User: What surface of the target does this binder cover? The target is shikimate dehydrogenase (NADP(+)) from Sphingomonadales, and the binder is a 63-residue minibinder.

Target: MTSQRRIQTGLIGRSIGQSLSPALHEAEGRALGLDYSYRLFDIEAEPKGAAALPDILDRMQADGFAGCNVTFPVKQAVMPLLDRLSPEAEAMGAVNTVRFTADGRREGHNTDWWGFGENLRRTIPDAAVDTVVLLGAGGAGAAAAYALCRMGARELLVIDRDADRAEALVARLSGGSTILLPVPFEEAEQRLAQADGLVQATPIGMAKLPGMPIPSAALQPDMWLAEIIYVPIETELLRAARAMGCRTVDGGGMVVLQAARAIEIFTGLAADPDRMQTHLLALLQQKVN

Starting binder: MTEEMKEYLRLAKEYARKYEKAIRDGAPEEKKKRLMRKVWDYYNLLEAQGVGDEEFNRAVMED

Predicted complex (target, then binder):
């Protein structure tokens, strides 16, 4: 069915001119039969800077926007300006997606947890989650931890270089059926010997930060590894895990699936993650050269 | 970006270069671990101020 349905969306953040989100969103919107725009609202260009956030939201809402994504530095600052938060946005304490509803309300969502969980589920549908080690207790780690709790993980061992960050994440997400435990970084290798899976949510392995946060000797072939880094798509850790025979999940799928979830929130239509992933890889190829 | 954040990013980039060189040179494991920990520490400071993975990646890759 040909749609004249016009969808206006955007991204609010600082220094976002190089974002791949406009291209990714607009191409998928067109594939869904929509007249879909995704505009950048760079607060670096605002005389008030971040203080312009309320005015930007007012203008978007008045102009009939379906919603927007938000990134640094406004993921937390946006929250008092919203009428309600999804349970996961509240649990994680950050919003990356705002929906403007037909009745004039503003809803806050966080799609990173769903992007992580769906990426793992699609790639390794029978992934065991009895014991999972999570390296990194920042925002990406929080999203993964939340997703694993929702997947029914029995035990989640949270490890960060900063023990206080691991303890804070554990405290934030405790109280459900998953047992979350902060674990000292020096115990990571020992704990991996008994883990079903490893989630890599540290910066070690990015294109400009080569190497691995743990030695390859700590990996075992019957575990799975989920990498959150997507530049490069194949990190040294992924390569080592694959050589070991581990099942692996790269970070590109999480990027795609969080955007697909946002498109669904904005439009009510299901995006095609495979089409979006092909497009993301093409966009990443262009940025390299 | 604040002056503090610019300094943390500069230090993160400096330690990342040292870490990469240590890997290439086959430096002792303790030295490599110390450098890796420095990179991760500055990343955590930046992340605590709201610099996410995408922003960190972009800044580190900039020429």

Model: The modelled site is mostly loops, including the target's D160 to D162 and much of the stretch from A201 to P213, along with R14, F72 and Y230. Target helices contribute residues such as R165 and F185. All structures and outcomes here are computed predictions, not measurements.

User: The first trial puts D41Y into the binder's second helix. Tell me plainly whether it is predicted to help or harm binding.

Model: It harms predicted binding. A small acidic side chain becomes a large aromatic one, but neither design is placed reliably on the target, so contacts cannot explain the result. The start remains the running best.

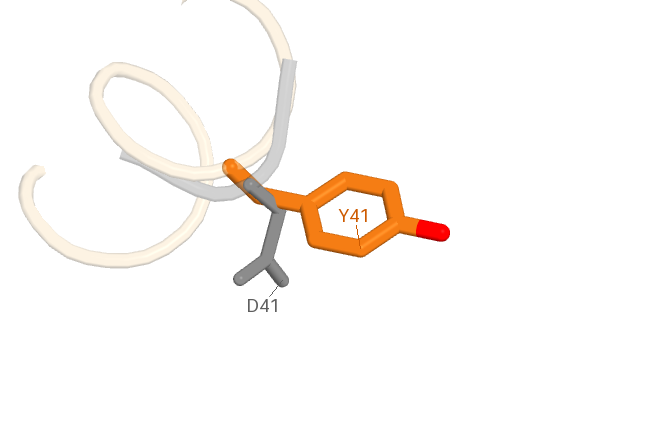
D41Y, with the old binder laid onto the new pose and no target residue near enough to draw; close-ups show the old side chain gray, the new one orange and target residues blue. Each close-up shows one of several predicted models, with close polar atoms joined by dashes; the description keeps to bonds found in a majority of the models.

User: If E54Y goes into the third helix, is the complex more or less stable?

Model: About equally stable, by prediction. The binder's placement is uncertain with either glutamate or tyrosine, and the replacement is not kept.

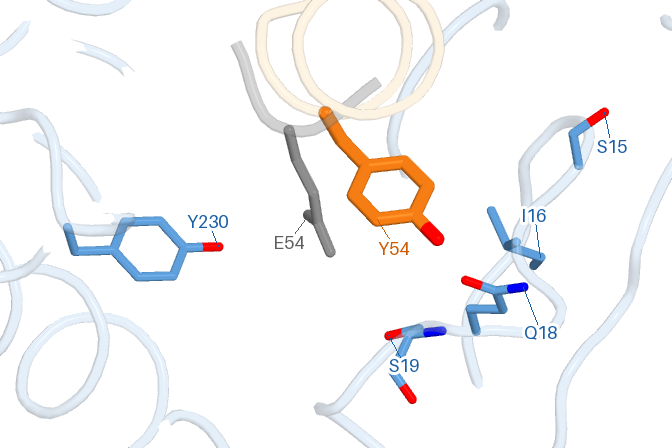
E54Y, with target residues S15, I16, Q18, S19 and Y230.

User: Is E47M, in the second helix, predicted to strengthen or weaken binding?

Model: Predicted to weaken it. Methionine trades a negative charge for a flexible hydrophobic chain, but there is still no dependable pose from which to read a cause. The start stays.

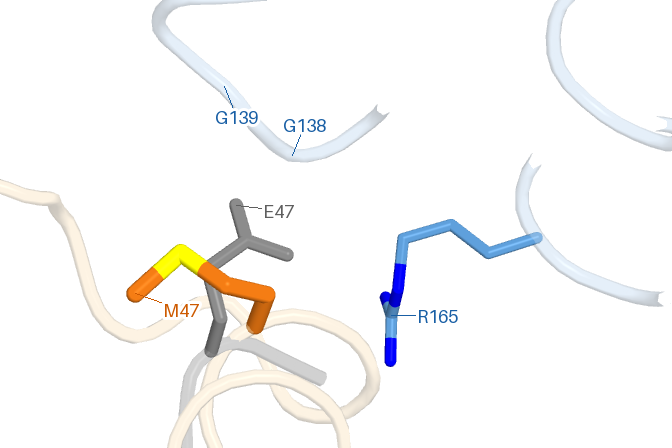
E47M, with target residues G138, G139 and R165.

User: Rate V60L, in the third helix: helps, hurts, or neutral?

Model: It helps predicted binding greatly. The previously uncertain binder now takes a defined position, with its L60 against the target's K208. Lysine has a long hydrocarbon stem beneath its charge, and leucine, reaching farther than valine, may be better able to rest on it. This variant becomes the running best.

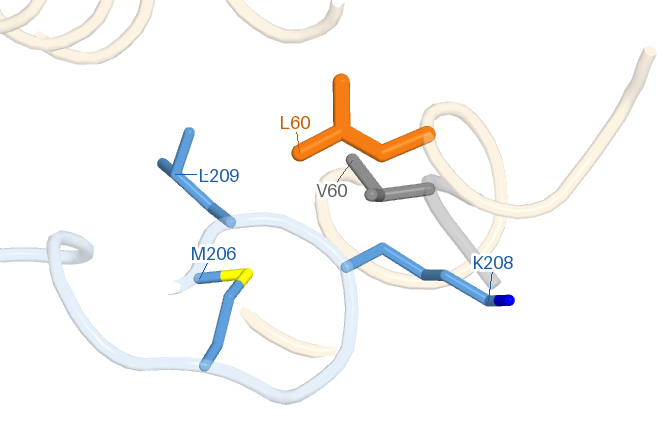
V60L, with target residues M206, K208 and L209.

User: Does F56H, in the same helix, help or harm?

Model: It harms predicted binding severely. The binder's F56 lies against the target's M206. With histidine the binder adopts a different pose, in which H56 contacts the target's Y230 and hydrogen bonds to it through the backbone. The smaller, more polar ring probably substitutes poorly for phenylalanine beside methionine. F56 stays.

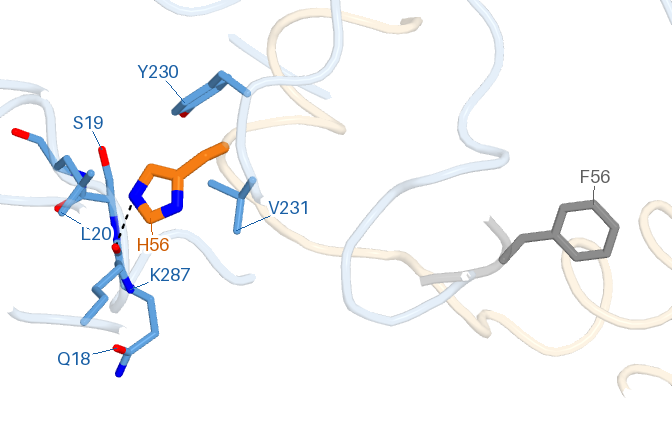
F56H, with the old binder laid onto the new pose and target residues including Q18, Y230 and V231.

User: With M5I in the first helix, would the complex be more or less stable?

Model: More stable, as modelled. The binder's M5 has no consistent partner on the target, whereas I5 meets the target's F72. A branched, less flexible hydrophobic side chain plausibly offers that ring a steadier surface. M5I joins V60L in the running best.

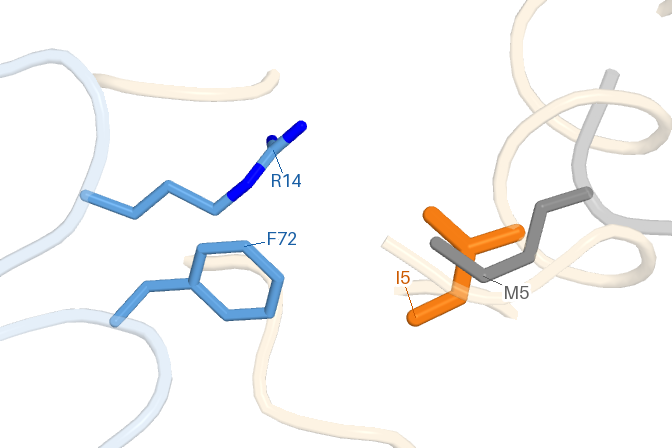
M5I, with target residues R14 and F72.

User: Is R37F, in the second helix, expected to strengthen or weaken binding?

Model: Expected to strengthen it. The binder's R37 touches the target's R161, bringing positive charges together. F37 keeps that contact without the charge and also reaches the target's F185 and I204. Elsewhere, binder E20 goes from simple contact to a salt bridge with target K208, while binder W40 and F56 gain target L135 and P203, respectively. Relief of repulsion and added hydrophobic packing may both contribute. R37F is carried forward.

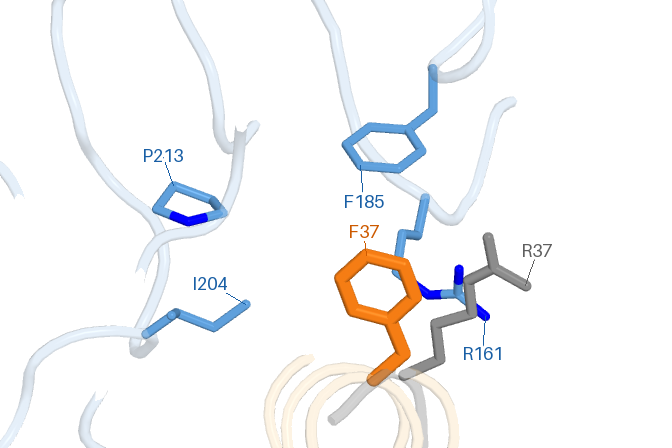
R37F, with target residues R161, F185, I204 and P213.

User: How do you rate D41Q, one turn along that helix?

Model: It hurts, in the prediction. The binder's D41 forms a salt bridge with the target's R161, and glutamine keeps contact but cannot pair charges. Binder E20 and I23 gain target P210, and binder F37 gains a backbone hydrogen bond to R161. However, E20 loses its salt bridge, and binder F37 and W40 lose target I204 and L135. The missing negative charge is a likely cause, and D41 is retained.

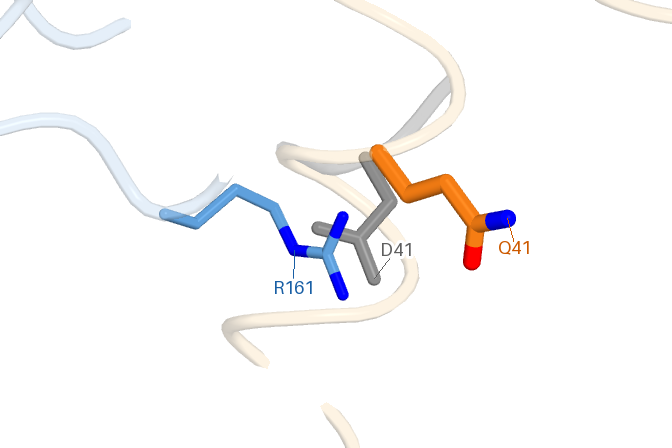
D41Q, with target residue R161.

User: Tell me plainly whether R34E, also in the second helix, helps or harms.

Model: Neither, really, in predicted binding. Arginine and glutamate both lack a lasting target contact here, which may be why reversing the charge matters so little. The running best is unchanged.

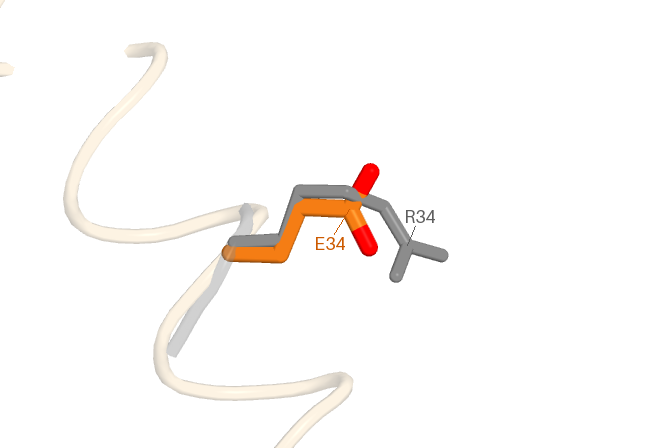
R34E, with no target residue near enough to draw.

User: If G52I goes into the loop before the third helix, is the complex more or less stable?

Model: Less stable, by prediction. The binder's G52 only grazes the target's F72, while I52 sits against it, and binder E55 gains a salt bridge with target R14. In exchange, binder W40, F56 and N57 lose their respective contacts with target D160, P203 and M206. Glycine may allow a loop shape that isoleucine resists, so a local gain could disturb the wider fit. G52 stays.

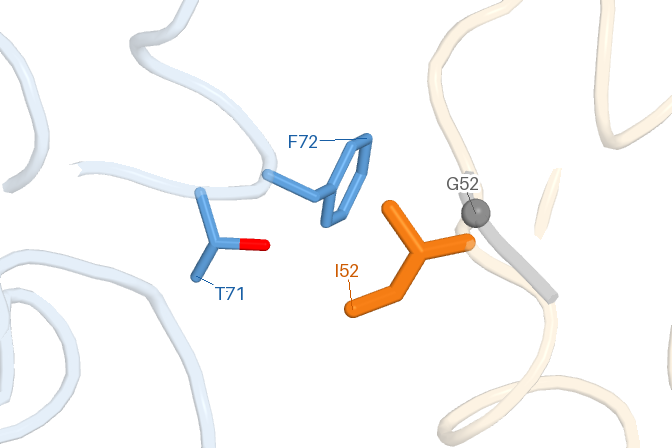
G52I, with target residues T71 and F72.

User: Is M61L, in the third helix, predicted to strengthen or weaken binding?

Model: Neither; predicted binding stays about the same. The binder's M61 touches the target's A207 and K208, and leucine keeps only K208. Binder N57 gains a hydrogen bond to the backbone of target V231, while binder F37 and W40 lose target I204 and L135. These shifts may offset each other or simply matter little. The running best keeps methionine.

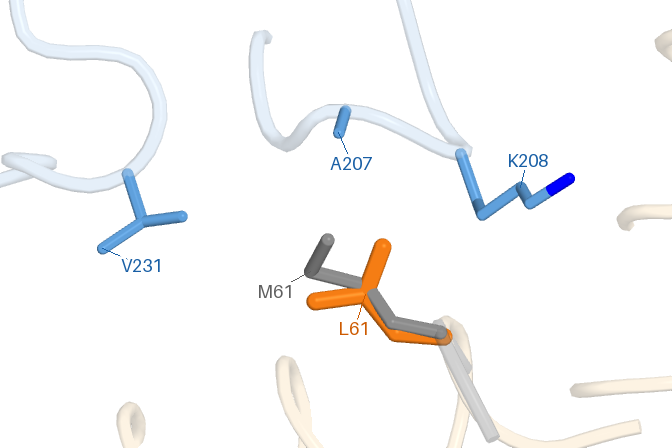
M61L, with target residues A207, K208 and V231.

User: Rate E20K, in the first helix: helps, hurts, or neutral?

Model: It hurts modelled binding. The binder's E20 makes a salt bridge with the target's K208, and lysine puts a like charge there instead. Binder F37, D53 and F56 also lose target I204, M206 and P203, respectively. Turning attraction into repulsion is the simplest reading, and E20 is kept.

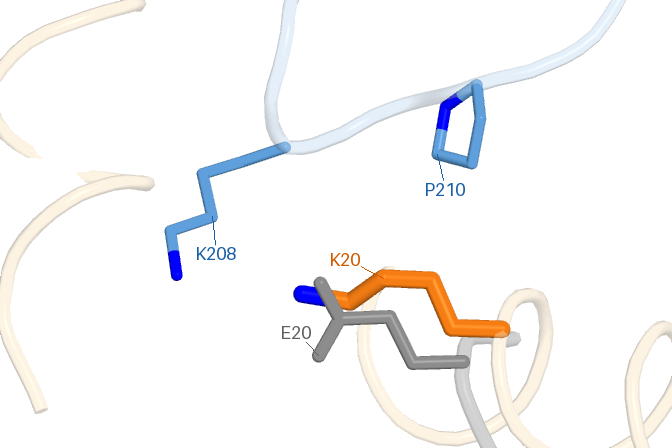
E20K, with target residues K208 and P210.

User: Does E47S, in the second helix, help or harm?

Model: Neither, as computed. The binder's E47 touches the target's G138, hydrogen bonds to the backbone of G139 and forms a salt bridge with R165. Serine instead hydrogen bonds to R165, and binder F37 loses target I204. A polar group may be enough here, which would fit methionine faring worse, although that earlier trial lacks a reliable pose. E47 stays in the running best.

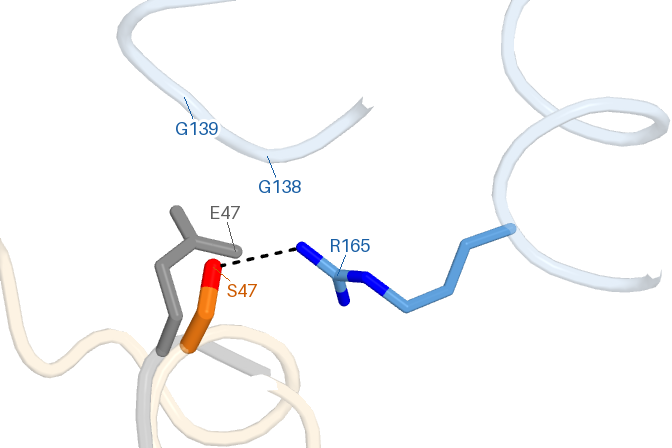
E47S, with target residues G138, G139 and R165.

User: Would D41P make the complex more or less stable?

Model: Far less stable, in the prediction. The salt bridge to the target's R161 disappears, and proline finds no regular partner. Binder N44 gains a hydrogen bond to target D162 and binder L60 reaches target L209, but binder W40 and F56 lose target L135 and P203. Proline lacks the backbone hydrogen bond donor that a helix relies on, so it probably adds strain in the second helix to the cost of the lost charge. It is not kept.

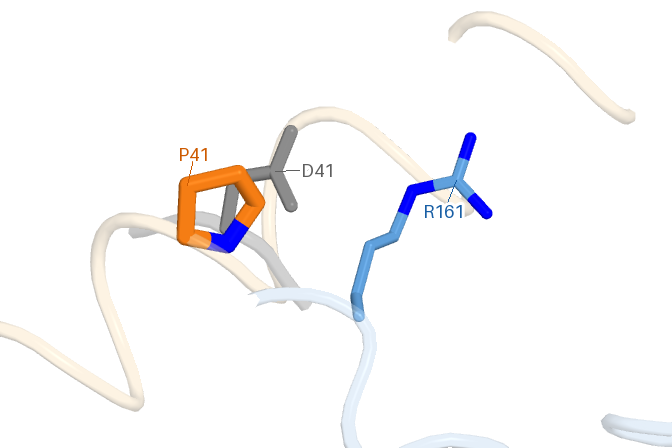
D41P, with target residue R161.

User: Is N44W, in the same helix, predicted to strengthen or weaken binding?

Model: Predicted to weaken it greatly. The binder's N44 hydrogen bonds to the target's D160 and R165. Tryptophan still bonds to D160, keeps the packing and backbone bond with R165, and adds packing against target G136, G138 and D160. Yet the side-chain bond to R165 goes, binder W40 loses target L135 and D160, and binder F37 loses target I204. The bulky ring may crowd this polar spot and displace its neighbours. N44 stays.

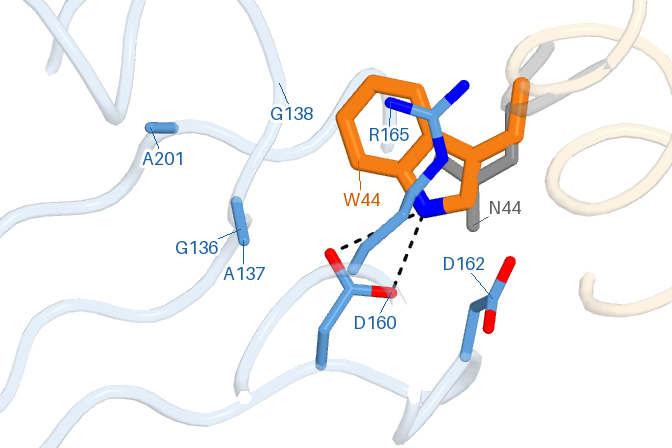
N44W, with target residues including G136, G138, D160 and R165.

User: Rate D41N: helps, hurts, or neutral?

Model: It hurts predicted binding. Asparagine is nearly the size of aspartate but uncharged, and the salt bridge with the target's R161 fades to a glancing contact. Binder F37, W40 and F56 lose target I204, L135 and P203. Tyrosine, glutamine and proline also remove the charge and fare worse, but this close match in shape gives the clearest suggestion that the charge itself matters. D41 remains.

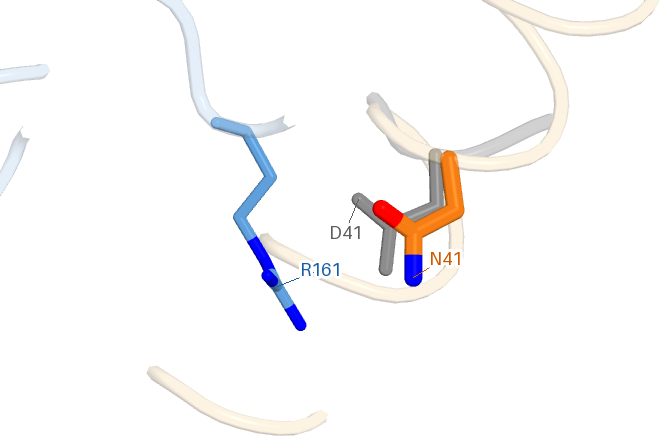
D41N, with target residue R161.

User: Plainly, does K13D in the first helix help or harm?

Model: It harms, by prediction. Neither side chain holds a steady target contact. Binder E55 gains a salt bridge with target R14, and binder N57 and L60 gain backbone hydrogen bonds to target K208. Meanwhile binder E20 loses its salt bridge to K208, and binder F37 and W40 lose target I204 and L135. The effect seems indirect, and the contacts do not settle its cause. K13 is kept.

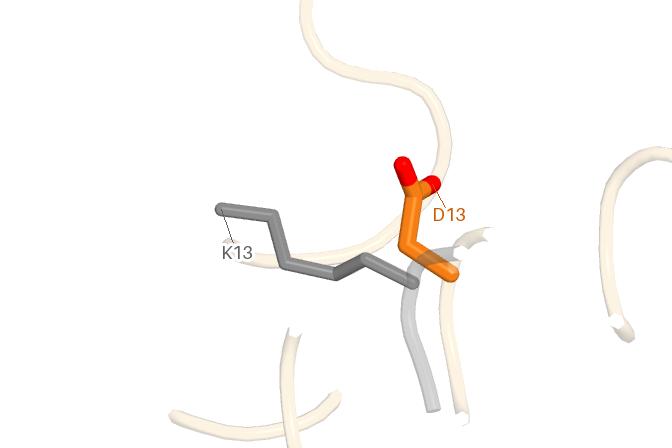
K13D, with no target residue near enough to draw.

User: Which design is best overall?

Model: The one carrying M5I, R37F and V60L. Its predicted binding is far better than the start's, and its interface is modelled with confidence.

Final binder: MTEEIKEYLRLAKEYARKYEKAIRDGAPEEKKKRLMFKVWDYYNLLEAQGVGDEEFNRALMED

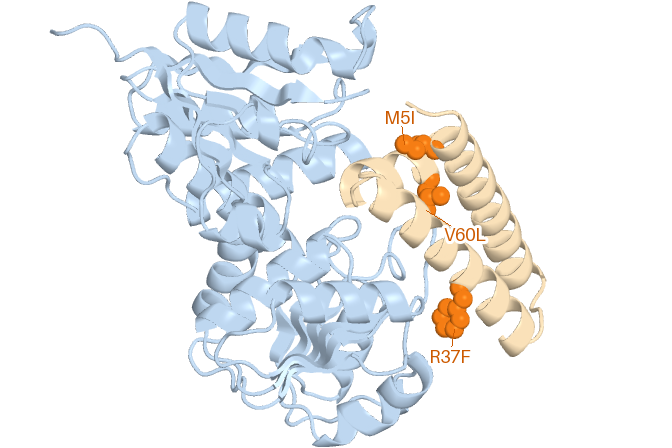
The whole final complex, with the target pale blue, the binder pale orange and the side chains that differ from the start as orange spheres.

User: So what does this target want from a binder?

Model: The predictions favor hydrophobic side chains spread across the site: leucine at binder position 60 against target K208, isoleucine at 5 against target F72, phenylalanine at 37 against target R161 and F185, and phenylalanine at 56 against target P203 and M206. The binder's W40 also lies broadly across the target's loops, though no trial tests it.

They also favor acidic residues at binder positions 20 and 41, facing target K208 and R161, and a compact hydrogen-bonding asparagine at 44, beside target D160 and R165. There is more freedom at binder positions 34, 47 and 61, which tolerate glutamate, serine and leucine, respectively.

They disfavor positive charges beside target R161 or K208, histidine at binder position 56, aspartate at 13, and loss of the acid at 41, especially to proline. Bulk at 44 or in place of the loop glycine at 52 is also disfavored, even though it adds local contact.